Client: The target is a Nab N-terminal domain-containing protein from Arthropoda.

Target sequence: MTSIPGNEAELQLYRVMQRASLLAYYDTLLEMGGDDLQQLCEAGEEEFLEIMALVGMANKPLHVRRMQKALQEWFNNPGE

Starting minibinder: GHLSPSERRRRELRRLRRRLARSPRYARRWVAREERKIARASGRDRRRLERRLRRLRRLFGRHAREVRAEIAELEAQQ

The two are predicted to dock like this:
């Protein structure tokens, strides 16, 4: 169902999305290079919303909020 | 807020037009990042990333076409 993480960057994305209960979007975000969490965190609001729409969350504002919050938590707690 | 149907349509058109105008900039940023990863990769890993980059470009292209179609549809409702 969900791809198995094959390196540390993929595992980090997997964990972030698992914590947010968003693993349904994991494979699509990974295909976009979303395992670059730094780049996701650097995105401004409009760019972030664009990426989330591309991933399949265009009409899922609560999912987008959960993803945003999970990324902020990851950024604020880099040791996990 | 509370808008008339006409004002809701105009607000949605502004939102979509802005998205369409900015999307190429975001696409270039993401593509450039992937290209840097590809430059550092080799063998099977490089080929995987190259396939991913092709999918990324198609995804942005399809998204832009979908947004343009949505704009045209809303404009036709005037």

Consultant: All structures and binding effects here come from computation rather than measurement.

Client: What does R29H do? In the binder's first helix, R29 forms salt bridges with target E42 and E47 and hydrogen-bonds to the backbone of Q39.

Consultant: Predicted affinity falls sharply, and the mutant has no reliable docked position. Histidine is probably too short and too weakly charged to pair with those acids.

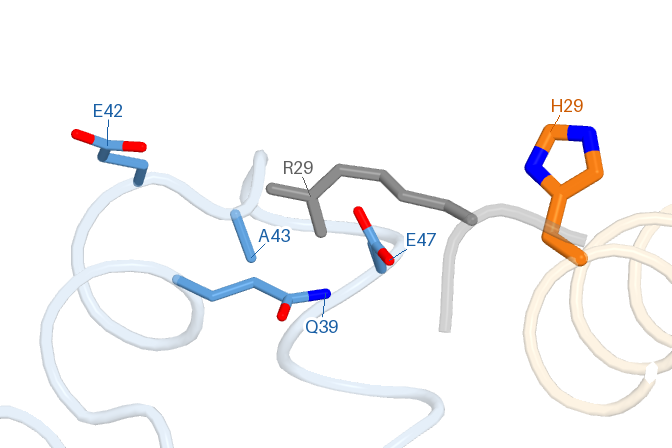
R29H is shown near target Q39, E42 and E47, with the old side chain gray, the new one orange and target residues blue. Only one of the repeated predictions is pictured each time, with dashes for its possible hydrogen bonds; some don't hold up in repeat predictions, and the text doesn't count them.

Client: And R48M, in the second helix? R48 pairs with target E10.

Consultant: It is predicted to bind more weakly. Methionine finds no lasting contact with the target, so the lost charge pair is the likely cost.

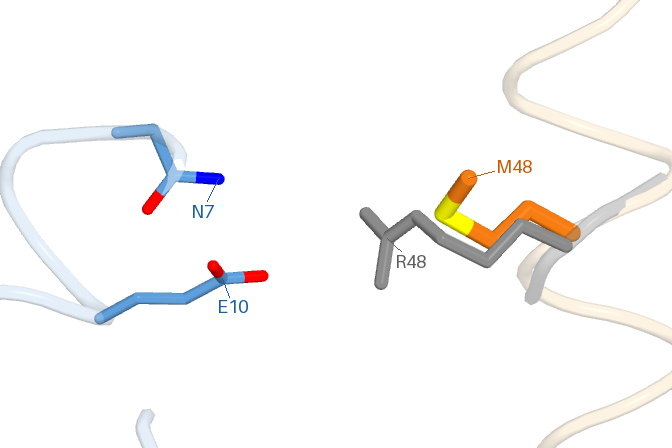
R48M is shown beside target N7 and E10.

Client: Y26, in the first helix, lies against target E46, E47 and E50. How does Y26F fare?

Consultant: Predicted affinity falls steeply. Phenylalanine rests on E47, E50 and I51, while binder W30 trades its hydrogen bond to E47 for one to the target's M32 backbone. A wholly nonpolar ring may suit this acidic patch poorly.

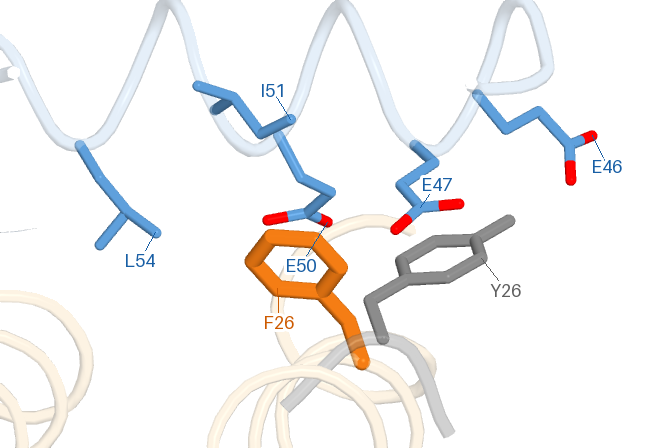
Y26F is shown with target E46, E47, E50 and I51.

Client: What about W30H? W30 nestles among target M32, G34, Q39, L40 and I51 and hydrogen-bonds to E47.

Consultant: The mutant is predicted to bind far more weakly, with no convincing placement on the target. The smaller ring presumably cannot cover the greasy surface that tryptophan does.

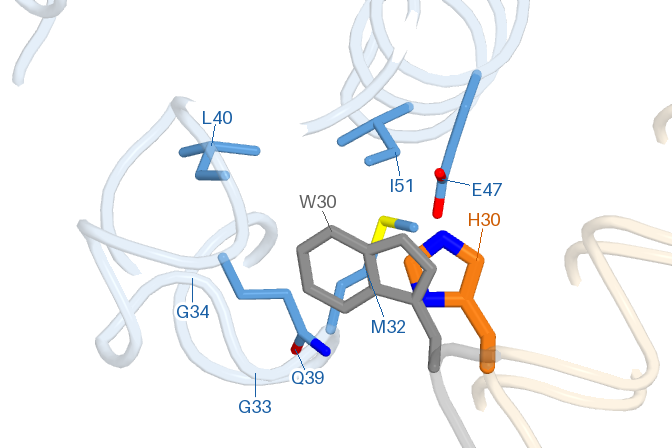
W30H is shown among target M32, Q39, L40, E47 and I51.

Client: R22 makes a salt bridge with target E46. What happens with R22P?

Consultant: Predicted affinity falls a long way, and the complex becomes uncertain. Proline removes the charge and may also distort the first helix, so either could be responsible.

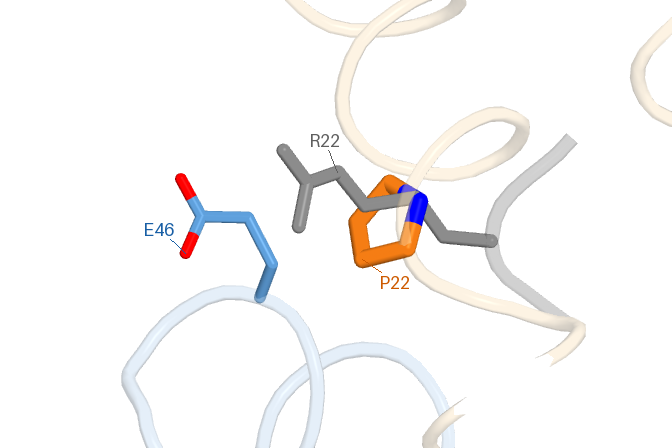
R22P is shown next to target E46.

Client: How about R55K? R55, in the second helix, only grazes target E31.

Consultant: This one is predicted to bind more tightly. Lysine forms a salt bridge with E31, perhaps because its shorter side chain places the charge better. The mutant becomes the parent, the design on which further mutations are made.

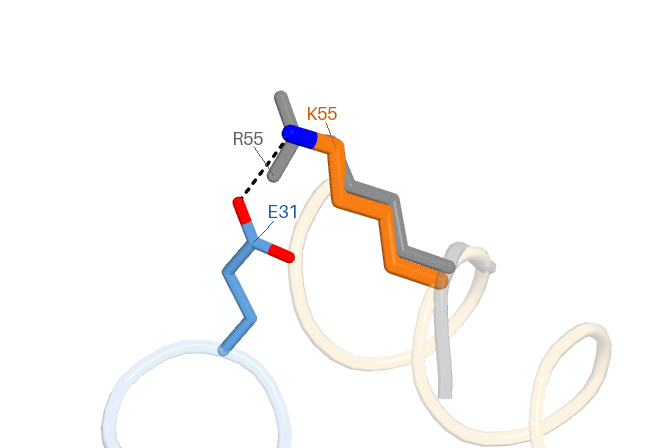
R55K is shown beside target E31.

Client: And Y26H, replacing the tyrosine that rests on target E46, E47 and E50?

Consultant: Predicted affinity rises, and Y26H joins the parent. Histidine stays against E46 and E47 and hydrogen-bonds to E50. Nearby, binder R19 takes over pairing with E46 from R18 and R22, and F60 gains contact with E50. Taken with Y26F, this suggests the acidic patch prefers a ring bearing a polar group.

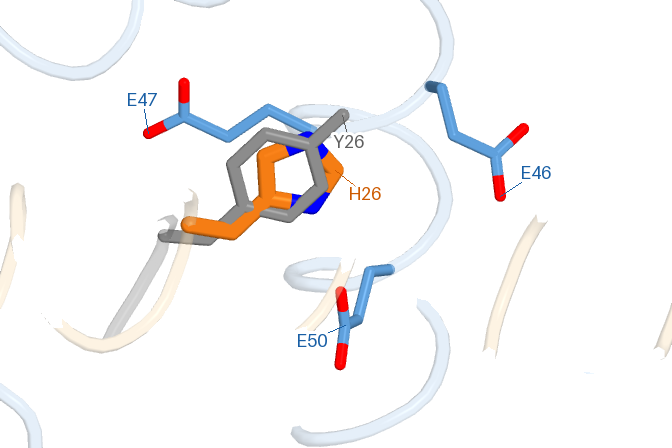
Y26H is shown with target E46, E47 and E50.

Client: What of R29K+K37R? In this parent, R29 lies against target E47 and pairs with it, while K37, further along the first helix, pairs with D36.

Consultant: The double mutant is predicted to bind more tightly and becomes the parent. K29 preserves the E47 contacts, while R37 pairs with target D35 and hydrogen-bonds to the G33 backbone. That new grip on the loop may help, but neither mutation appears alone, so the credit cannot be assigned.

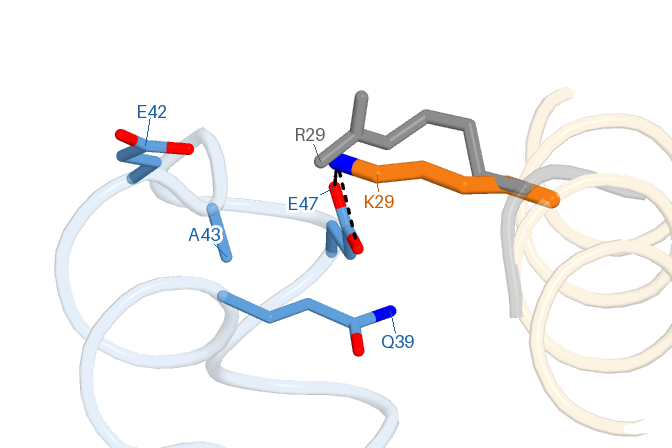
R29K is shown near target Q39, E42 and E47.

Client: H63, in the second helix, sits against target E50 and L54. What does H63Y give?

Consultant: A large fall in predicted affinity. Tyrosine keeps both neighbours and also reaches target A53, but binder R19 loses its contacts with E46 and E50 as R18 picks up E46. The bigger ring may disturb the arrangement around E50.

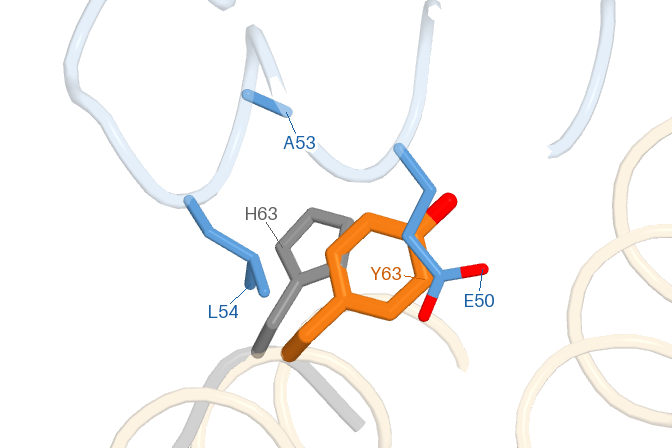
H63Y is shown with target E50, A53 and L54.

Client: And R52F? R52 leans on target E31, pairs with D35 and hydrogen-bonds to the backbone of L30.

Consultant: Predicted affinity falls heavily, and no dependable binding arrangement emerges. Phenylalanine offers neither a charge nor a hydrogen-bond donor, which this site appears to need.

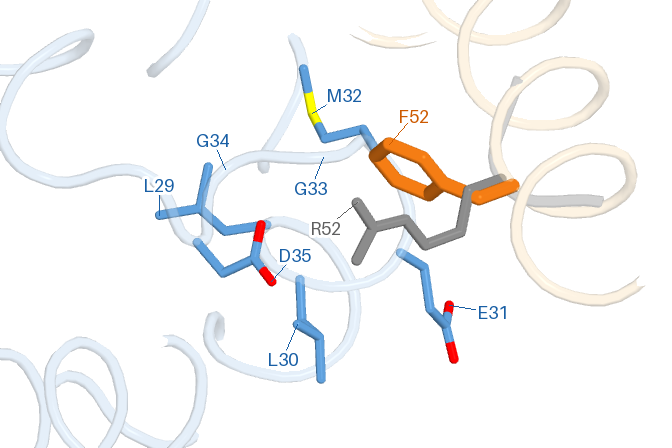
R52F is overlaid on the parent's pose, near target L30, E31 and D35.

Client: Binder E34 just brushes target M32 and G33. What does E34N do?

Consultant: Predicted affinity is essentially unchanged, so the parent stays. Asparagine is just as marginal a contact. Binder R52 gains a salt bridge to target E10 and loses its hydrogen bond to the L30 backbone, with no evident net effect.

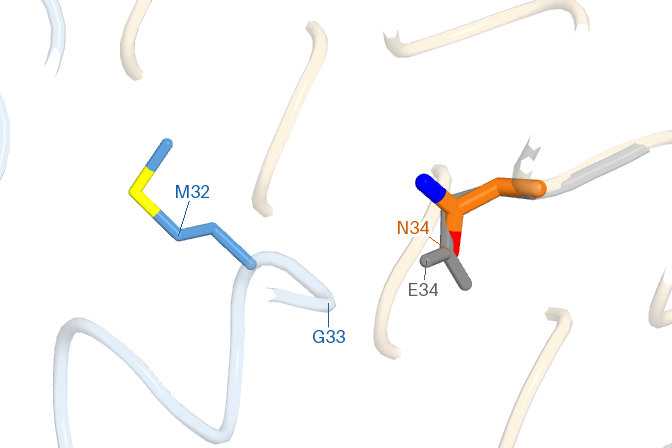
E34N is shown beside target M32 and G33.

Client: F60, in the second helix, rests on target E50 and L54. How does F60R compare?

Consultant: It is predicted to bind much more weakly, and its position on the target is unresolved. Despite the acids nearby, this spot probably needs a nonpolar face against L54.

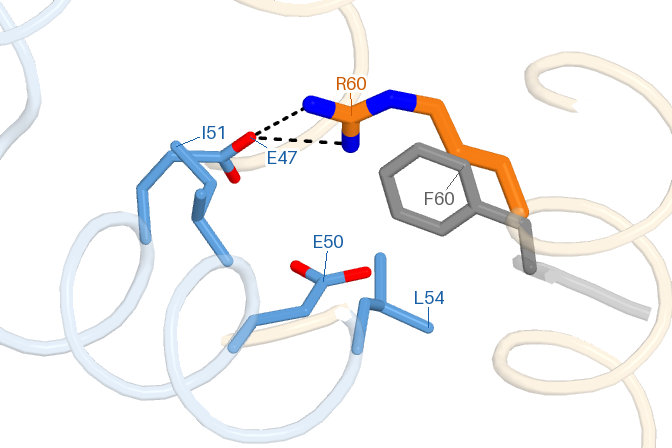
F60R is shown with target E47, E50, I51 and L54.

Client: What about L56W? L56 touches target M32.

Consultant: Predicted affinity falls drastically, with no credible docking. Tryptophan is likely too bulky for the space beside M32.

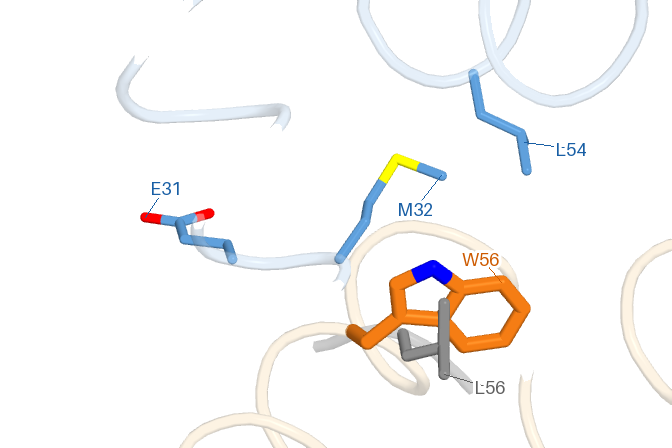
L56W is shown near target E31, M32 and L54.

Client: And L56F, at that same contact with M32?

Consultant: Here too, predicted affinity falls sharply. Phenylalanine reaches both M32 and L54, but the first helix's contacts shift: S23 loses its hydrogen bond to target E50, and R18 and R22 replace R19 at E46. Both aromatic mutants suggest that extra bulk here upsets the fit.

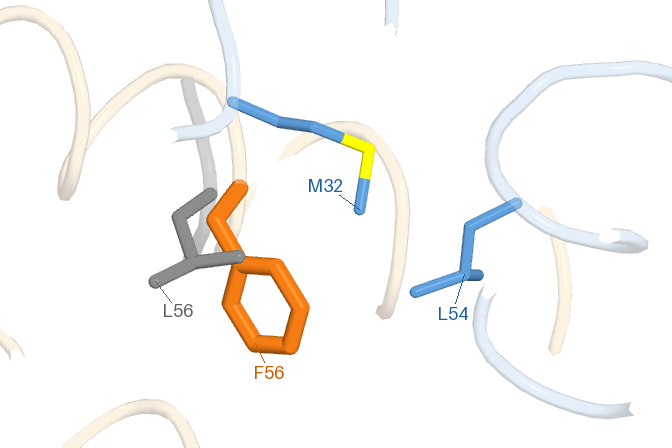
L56F is shown with target M32 and L54.

Client: R33 pairs with target D36, lies against D36 and Q39, and hydrogen-bonds to Q39 and the G33 backbone. What happens with R33E?

Consultant: Predicted affinity holds about level, and the parent is retained. Glutamate gives up those interactions and puts a negative charge near D36, so the contacts do not explain this result.

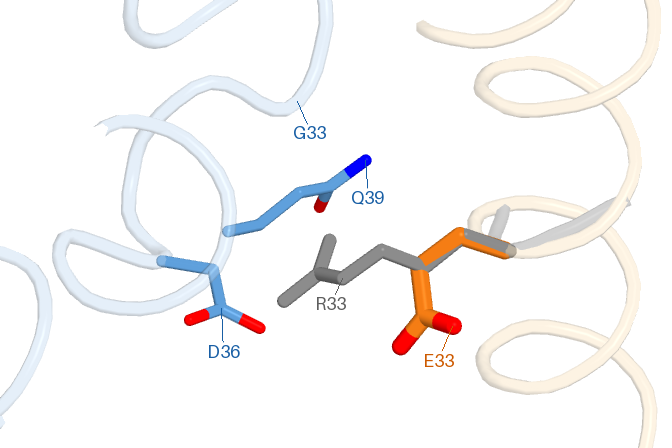
R33E is shown with target G33, D36 and Q39.

Client: And W30N, replacing the tryptophan that contacts target M32, G34, Q39, L40, E47 and I51?

Consultant: The mutant is predicted to bind far more weakly and has no trustworthy placement. As with histidine, a smaller polar side chain probably leaves the hydrophobic patch uncovered.

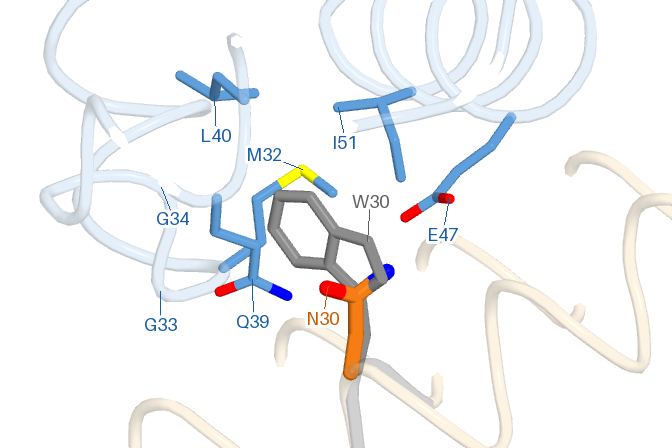
W30N is overlaid on the parent's pose, among target M32, Q39, L40, E47 and I51.

Client: Which design comes out best?

Consultant: The one carrying Y26H+R29K+K37R+R55K. It is predicted to bind far more tightly than the starting design, with a confidently modelled interface.

Final sequence: GHLSPSERRRRELRRLRRRLARSPRHARKWVAREERRIARASGRDRRRLERRLRKLRRLFGRHAREVRAEIAELEAQQ

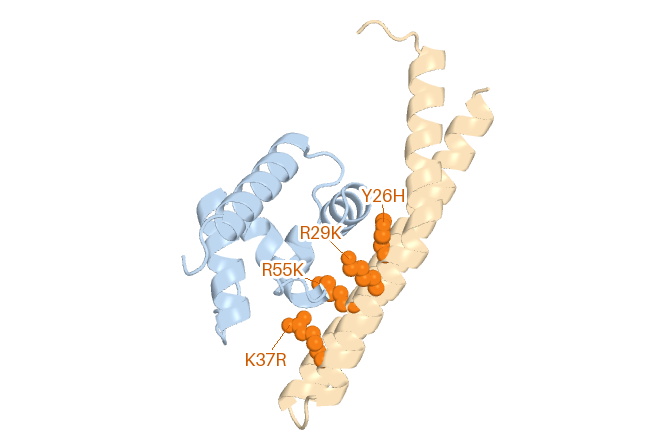
The whole final complex is shown with the target pale blue, the binder pale orange and the side chains that differ from the start as orange spheres.

Client: So what does this target want from a binder?

Consultant: The predictions favor a hydrophobic centre ringed by positive and polar side chains. Binder W30 covers target M32, L40 and I51 while hydrogen-bonding to E47, and L56, L59 and F60 cover M32 and L54 between them. Position 30 seems to need a large aromatic ring, 56 a modest aliphatic side chain, and 60 a nonpolar one.

Around that centre, the favored binder residues are lysine at 55 for target E31, arginine at 52 for D35 and the L30 backbone, and a long positive side chain at 29 for E47, with R37 supported only together with K29. Histidines at 26 and 63 suit the surface around E50. Arginine is also preferred to methionine at 48, although its E10 pairing is absent from the final model. Positions 33 and 34 tolerate the changes tried.

The predictions argue against shrinking W30, enlarging L56 or H63, putting a charge at 60, histidine at 29, proline at 22, and phenylalanine at 26 or 52. Touching more of the target is not enough by itself, since a bulkier side chain can add a contact and still lower predicted affinity.